# Fitting a minibinder to a bacterial four-helix bundle protein

The binder covered a largely helical surface of its target, a bacterial four-helix bundle protein, where alanines and larger nonpolar residues lay among charged side chains. Every structure and binding outcome described here came from computation rather than experiment.

Target sequence: MQNLRNDLSERLLEFAANTIKLGARLGRTAAGRHVAGQLMRSGTSSGANYEEACGAESRPDFIHKLQIVLKEVKEPLYWLRLIQKASLIHPADQNLSALLQEATELANIVAKSIITARTPR

Starting sequence of the 89-residue minibinder: DDDDDDEEEEIRRGFKLLVREFKQKYRQLHDLGDGDRRREKRDLRGIIRFLKRLAEVLVKDSKNPKIAAKIEKLGEKDVRELERLFRKI

Folding the sequences together gives this model.
């Protein structure tokens, strides 16, 4: 449990940093600035909420915070897909592809963590 | 160059979002019951921790020393402000 929390915390932190850096590459067009803002907001919110969840001292509080994290992690997946589909960054860009995969994996991990936290031992 | 300026500005916006989230929760703190207040204090601590770590990662990842120095100073300023507010709780 503790090692999984530390690993996910680090991955969400790196994810947030990478969404900020990717957003900087979206250019100064109105579409680029809008998508950058939405991507950055959702990417940082998921990480920050997970840090709050790591401080939880009760199971219900932890589960509640993880549900917020799950919702927030799914949002950057939408924006990353939009970047790819609209070619705001070259579709073959490896950093974009890696972030798409990471967002999907993080959402799966958080969803599983919620299921695990709800299950009596 | 222009790419470095875009990165710095996006980082400033990211830090501002976190600071705004902290201050919003902070302003609502005294309206909460004891259990909710305790949870909100933990949330506030979490935001500070995340901001510290985010600034450190962005400094470490930066390949431009001038940008890294600006990120470090901005992060230290924002963290110091939030820690000051937190100590008043």
């Amino acid at each position: 449990m503790q090692n999984l929390r530390n690993d996910l915390s680090e991955r969400l932190l790196e994810f947030a940093a990478n969404t900020i850096k990717l957003g900087a590459r979206l250019g100064r067009t109105a579409a680029g600035r809008h998508v950058a803002g939405q991507l950055m907001r959702s990417g940082t919110s998921s990480g920050a909420n997970y840090e709050e969840a790591c401080g939880a001292e009760s199971r219900p509080d932890f589960i509640h915070k993880l549900q917020i994290v799950l919702k927030e992690v799914k949002e950057p997946l939408y924006w990353l897909r939009l970047i790819q589909k609209a070619s705001l960054i070259h579709p073959a860009d490896q950093n974009l592809s890696a972030l798409l995969q990471e967002a999907t994996e993080l959402a799966n991990i958080v969803a599983k963590s919620i299921i695990t936290a709800r299950t009596p031992r | 160059d222009d790419d470095d300026d875009d990165e710095e500005e996006e980082i400033r916006r990211g830090f501002k979002l976190l600071v705004r989230e902290f201050k919003q929760k902070y302003r609502q703190l005294h309206d909460l019951g004891d259990g909710d207040r305790r949870r909100e204090k933990r949330d506030l601590r979490g935001i500070i921790r995340f901001l510290k770590r985010l600034a450190e990662v962005l400094v470490k990842d930066s390949k431009n020393p001038k940008i890294a120095a600006k990120i470090e100073k901005l992060g230290e300023k924002d963290v110091r402000e939030l820690e000051r507010l937190f100590r008043k709780i």

Each mutant was made from the best design so far, called the parent sequence. Residues belong to the binder unless marked as the target's.

## Around target Ala17 and the charged edges

Leu58 to Phe, in helix 2, was predicted to impair binding severely. Leucine had rested against target Ala17, and the mutant could not be placed on the target with confidence. The ring may have been too bulky for that spot.

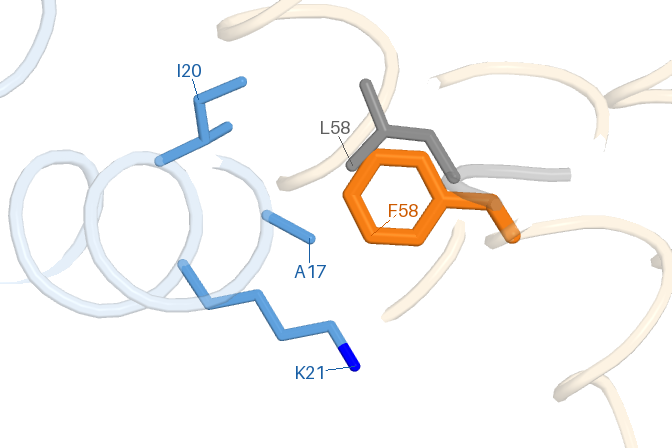
Leu58 to Phe beside target Ala17, Ile20 and Lys21, with the old side chain gray, the new one orange and target residues blue. Dashes in these pictures mark polar contacts in a single prediction; some don't hold up in repeat predictions, and the text doesn't count them.

The computed effect of Leu54 to Arg was strongly detrimental. This helix 2 leucine had covered target Leu13, Ala16, Ala17 and Ile20. No reliable complex emerged with arginine, plausibly because burying a charge against that nonpolar patch was costly.

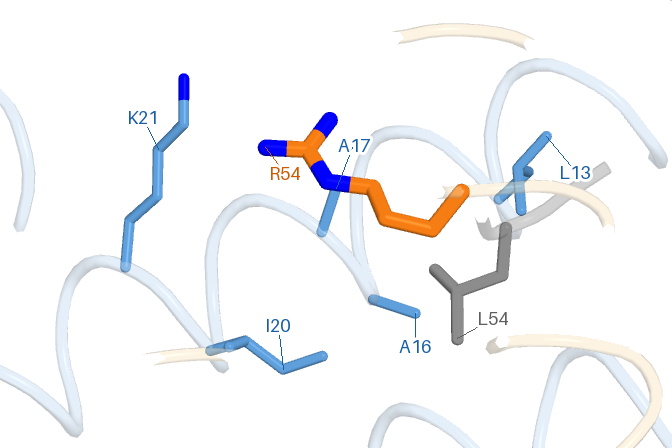
Leu54 to Arg beside target Leu13, Ala16, Ala17 and Ile20.

After Asp2 to Trp, the binder was expected to bind about as before. Near the start of helix 1, aspartate had only grazed target Arg28, and tryptophan found no lasting partner, so little seemed at stake.

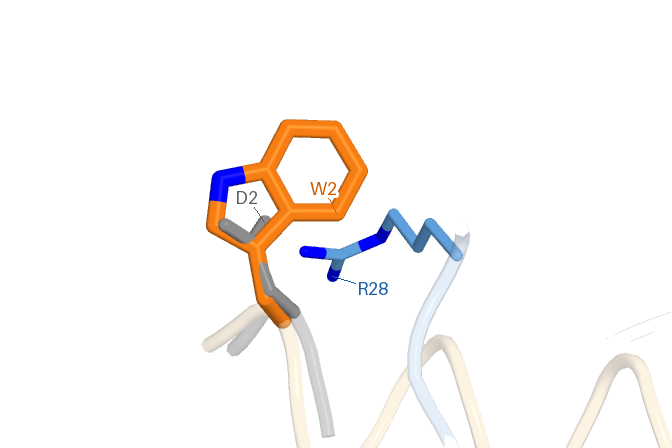
Asp2 to Trp near target Arg28.

The mutant combining Arg39 to Glu and Leu58 to Ile was predicted to associate less readily than the parent sequence. On helix 2, Glu39 formed a salt bridge with target Lys65 but put negative charge beside target Asp61, which arginine had contacted. Ile58 merely brushed target Ala17 and Ile20. Either mutation could have been responsible.

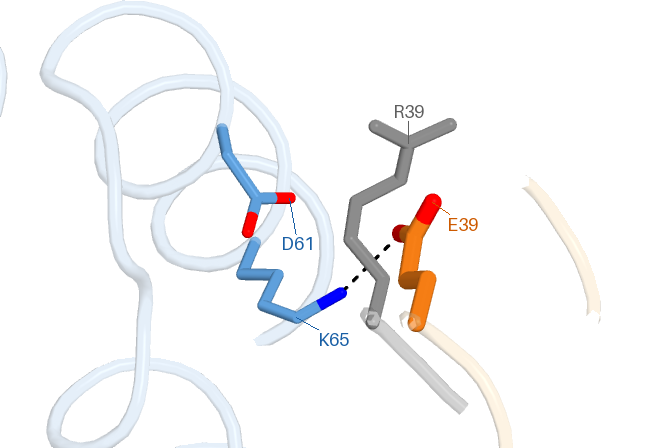
Arg39 to Glu near target Asp61 and Lys65.

Together, Phe50 to Tyr, Leu54 to Phe and Asp61 to Asn greatly impaired modelled binding. Along helix 2, position 50 exchanged target Ala48 and Glu51 for target Thr44, and position 54 lost target Leu13. Asn61 made hydrogen bonds in place of a salt bridge to target Lys21. The larger rings may have disturbed the fit, although no mutation was isolated.

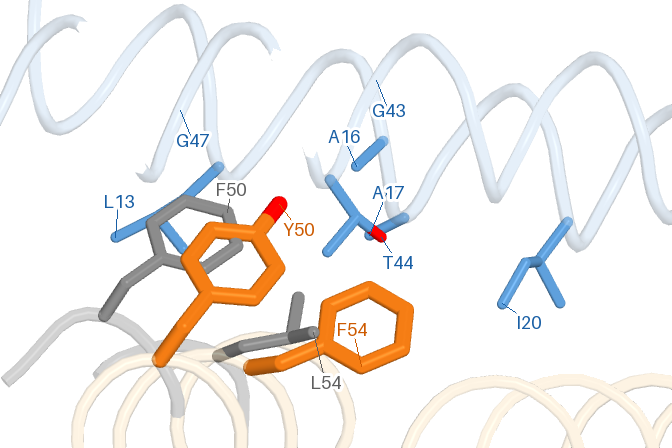
Phe50 to Tyr and Leu54 to Phe among target Leu13, Ala17, Ile20, Thr44 and Gly47.

## Around target Ala24 and Glu51

The effect of Glu7 to Leu on predicted binding was favorable. Glutamate had scarcely reached target Ala24 from helix 1, whereas leucine settled against both target Ala24 and Lys21. An alanine methyl group and the hydrocarbon part of a lysine probably suited a nonpolar neighbor. Leu7 joined the parent sequence.

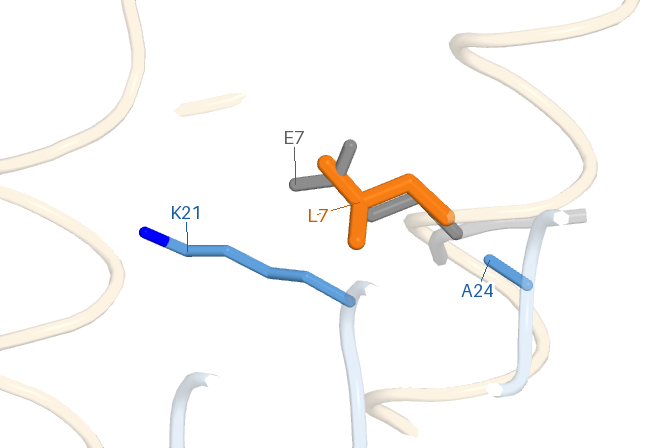
Glu7 to Leu beside target Lys21 and Ala24.

After Arg53 to Glu, the binder was expected to bind more loosely. This helix 2 arginine had formed a hydrogen bond to target Ser9 and salt bridges to target Glu10 and Glu51. Glutamate kept only the packing against target Leu13 and presumably repelled target Glu51.

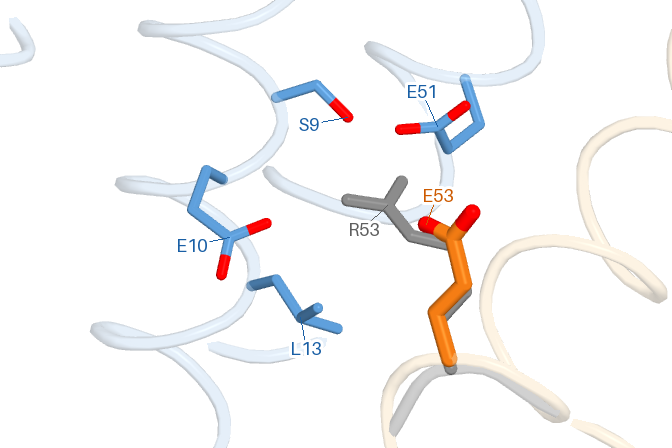
Arg53 to Glu among target Ser9, Glu10, Leu13 and Glu51.

The Glu10 to Met mutant was predicted to associate more readily than the parent sequence. It gave up a salt bridge from helix 1 to target Arg33, but kept target Ile20, Gly23, Ala24 and Met40 and added target Ala36. A flexible, uncharged side chain apparently matched these nonpolar surroundings better. Met10 was carried forward.

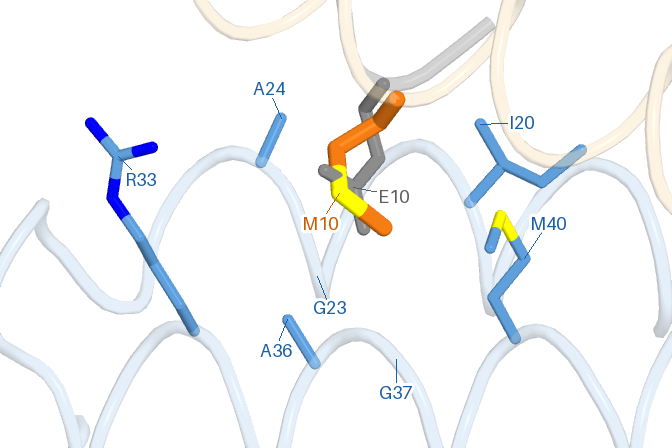
Glu10 to Met among target Ile20, Ala24, Arg33, Ala36 and Met40.

## Along helix 2 and out to helix 3

Leu58 to Tyr sharply impaired predicted binding. Tyrosine added a hydrogen bond to the backbone of target Ala17 and reached target Ile20 and Lys21, but the binder's Leu54 lost target Ala16 and Ile20. The ring seemed to gain its contacts at its neighbor's expense.

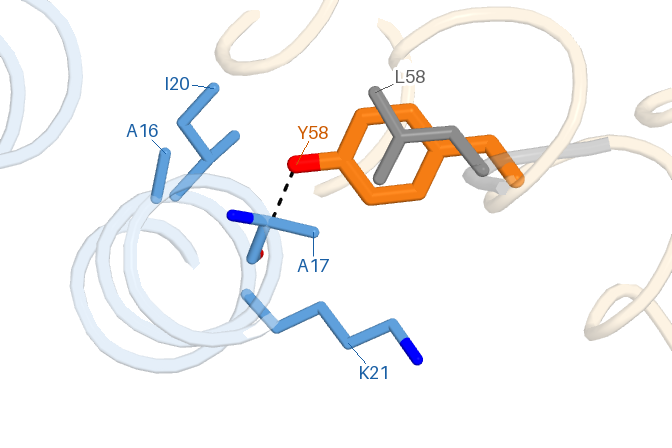
Leu58 to Tyr beside target Ala16, Ala17, Ile20 and Lys21.

The computed effect of Leu58 to Val was also strongly detrimental. The shorter valine hardly reached target Ala17. Taken with the aromatic and isoleucine mutants, this suggested that the site needed leucine's particular length and branching.

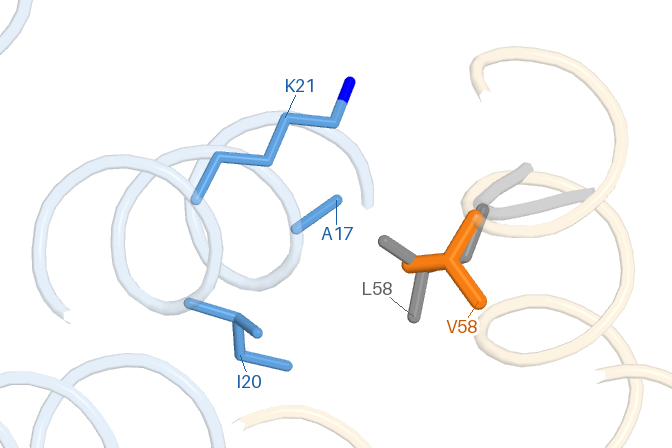
Leu58 to Val beside target Ala17, Ile20 and Lys21.

After Asp43 to Ile, the modelled binding was looser. On helix 2, isoleucine still lay against target Glu52 and removed the like-charge pairing with it, but it forfeited the salt bridge to target Lys65. That bridge may have outweighed the repulsion.

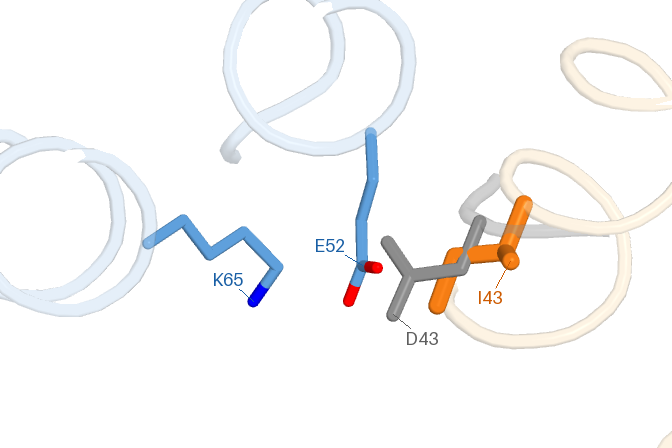
Asp43 to Ile near target Glu52 and Lys65.

The Val79 to Ile mutant was predicted to associate about as readily as the parent sequence. Neither side chain made a persistent target contact from helix 3, which probably explained the indifference.

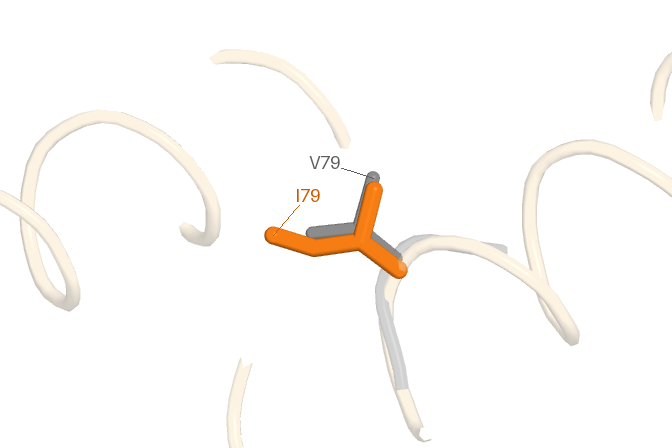
Val79 to Ile, with no target residue close enough to show.

## Across both contact helices

The combination of Met10 to Gln, Leu54 to Ile and Asp61 to Ser was predicted to impair binding severely. Met10 and Leu54 had both packed around target Ile20, and Asp61 had paired with target Lys21. The mutant gave no trustworthy bound structure, so contacts could not show which loss mattered.

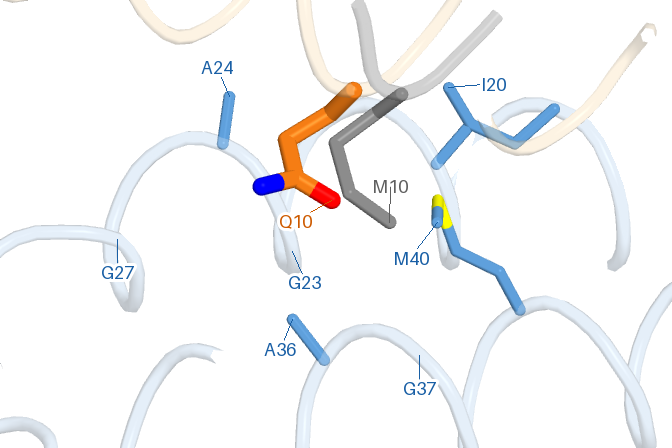
Met10 to Gln among target Ile20, Ala24, Ala36 and Met40.

The joint effect of Glu21 to Met and Val57 to Leu on computed binding was favorable. On helix 1, Met21 removed a negative charge near target Glu52 and met target Ala48. On helix 2, Leu57 kept target Leu13 and extended to target Glu14 and Ala17. The binder's Leu17 and Leu18 also gained contact with target Thr44. Reduced repulsion and broader packing may both have helped, and both mutations were kept.

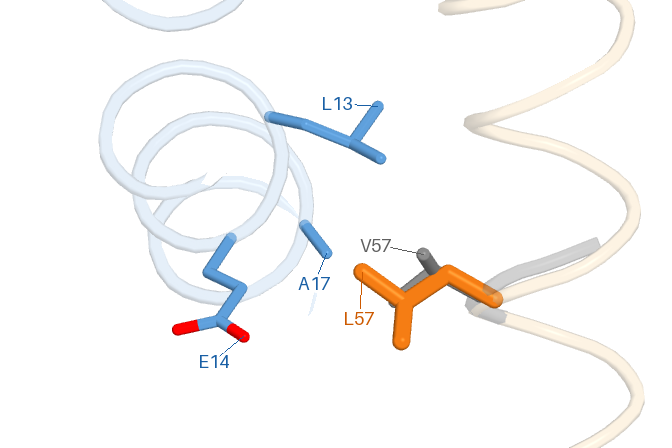
Val57 to Leu beside target Leu13, Glu14 and Ala17.

After Arg13 to Gln, Gly46 to Ala and Ser62 to Ala, the binder was expected to bind tighter. Glycine had only skimmed target Glu51 from helix 2, whereas Ala46 pressed against target Glu51 and Glu52. Alanine also generally stabilizes helices relative to glycine. Position 13 on helix 1 stayed marginal, and loop position 62 had no stable target contact. Ala46 offered the clearest explanation but was not tested alone, and all three entered the parent sequence.

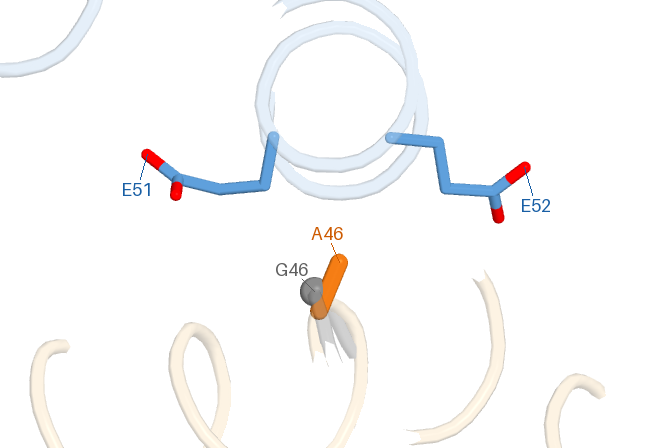
Gly46 to Ala beside target Glu51 and Glu52.

The Phe50 to Arg mutant was predicted to associate less readily than the parent sequence. Arginine retained the ring's partners and added a hydrogen bond to target Ser9 and a salt bridge to target Glu51. However, Asp43 lost its bridge to target Lys65, and Ala46 lost target Glu51. The flat ring probably fitted over target Gly47 and Ala48 better than a flexible, charged chain.

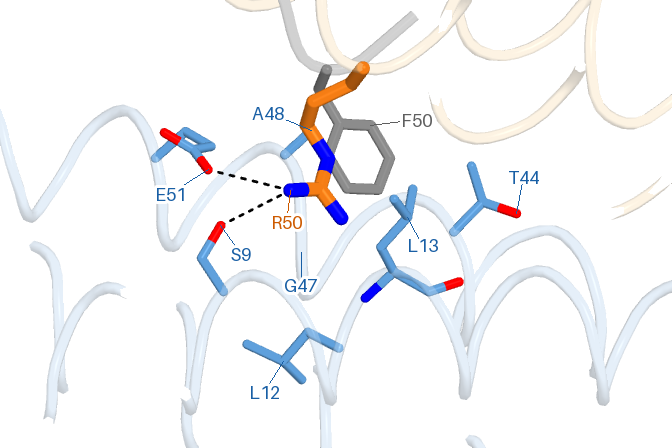
Phe50 to Arg among target Ser9, Leu13, Gly47, Ala48 and Glu51.

## Near target Lys65 and Arg28

Leu18 to Phe with Asp43 to Glu greatly impaired predicted binding. Both positions kept their partners: target Thr44 for position 18, and target Glu52 and Lys65 for position 43. Elsewhere, Leu17 lost target Thr44, and Asp2 lost its packing and salt bridge with target Arg28. Added bulk may have shifted helix 1, but the contacts did not fully explain so large a drop.

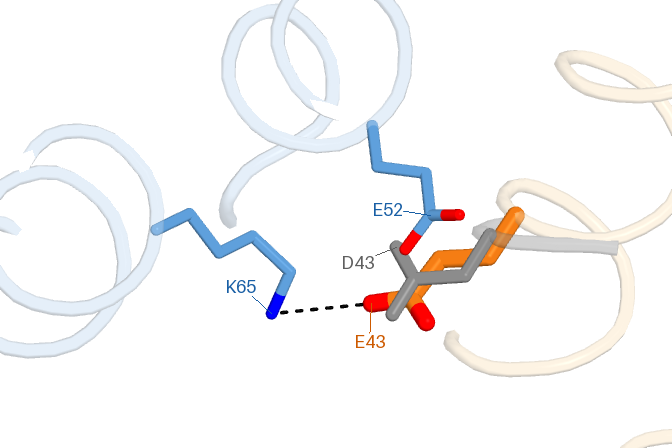
Asp43 to Glu near target Glu52 and Lys65.

The computed effect of Asp2 to Glu with Ile11 to Val was roughly neutral. Glu2 lacked the salt bridge that aspartate by then made to target Arg28, but preserved the packing and backbone hydrogen bond. On helix 1, either side chain at position 11 only grazed target Ile20.

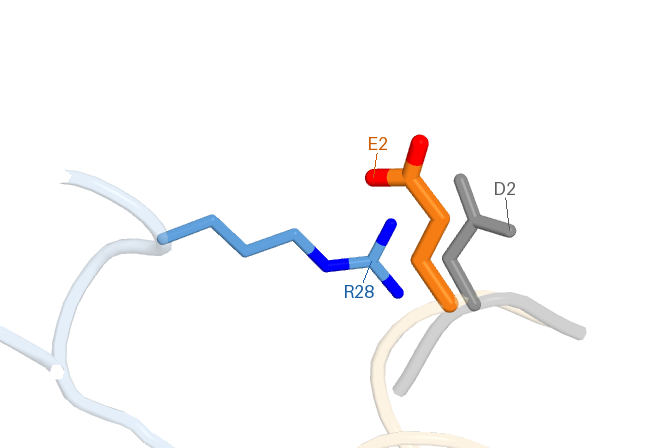
Asp2 to Glu near target Arg28.

After Asp43 to Ile was repeated in the updated parent sequence, the binder was again expected to bind more loosely. The bridge to target Lys65 disappeared, as did Ala46's packing and Arg49's bridge to target Glu51. Similar results in two backgrounds supported a role for the aspartate's charge.

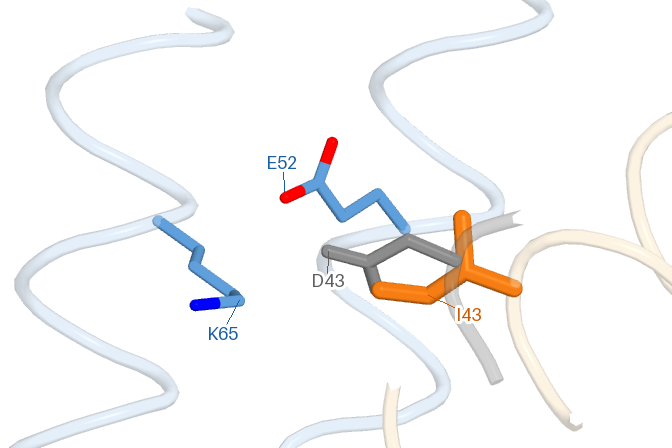
Asp43 to Ile beside target Glu52 and Lys65.

## The interface as a whole

The best design carried Glu7 to Leu, Glu10 to Met, Arg13 to Gln, Glu21 to Met, Gly46 to Ala, Val57 to Leu and Ser62 to Ala. It was predicted to bind far better than the starting design, with a confidently modelled interface.

Final sequence: DDDDDDLEEMIRQGFKLLVRMFKQKYRQLHDLGDGDRRREKRDLRAIIRFLKRLAELLVKDAKNPKIAAKIEKLGEKDVRELERLFRKI

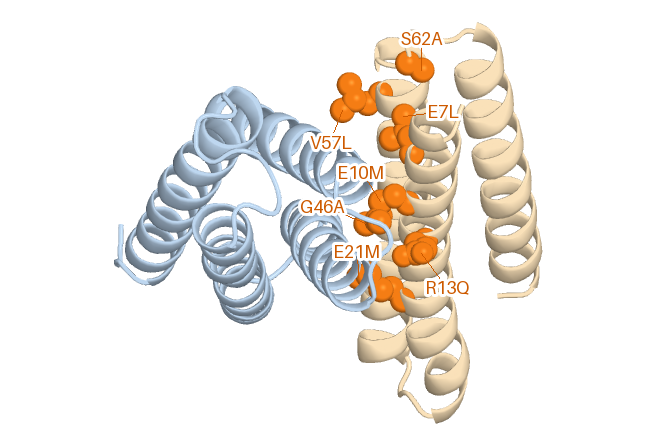
The final complex, with the target pale blue, the binder pale orange and side chains that differ from the start as orange spheres.

The predictions favored a closely fitted nonpolar center. On helix 2, that meant leucines at 54, 57 and 58 over the patch formed by target Leu13, Ala17 and Ile20, with Phe50 over target Gly47 and Ala48. On helix 1, it meant Leu7 against target Ala24 and Met10 against target Ile20, Ala36 and Met40. Met21, Ala46 and Leu57 also added packing, although each was favored only as part of a combination.

Around that center, the predictions favored complementary charges, particularly Arg53 facing target Glu10 and Glu51, and Asp43 facing target Lys65. They argued against removing those pairings, putting arginine at 50 or 54, or replacing Leu58 with an aromatic or beta-branched residue, even when the replacement made extra contacts of its own.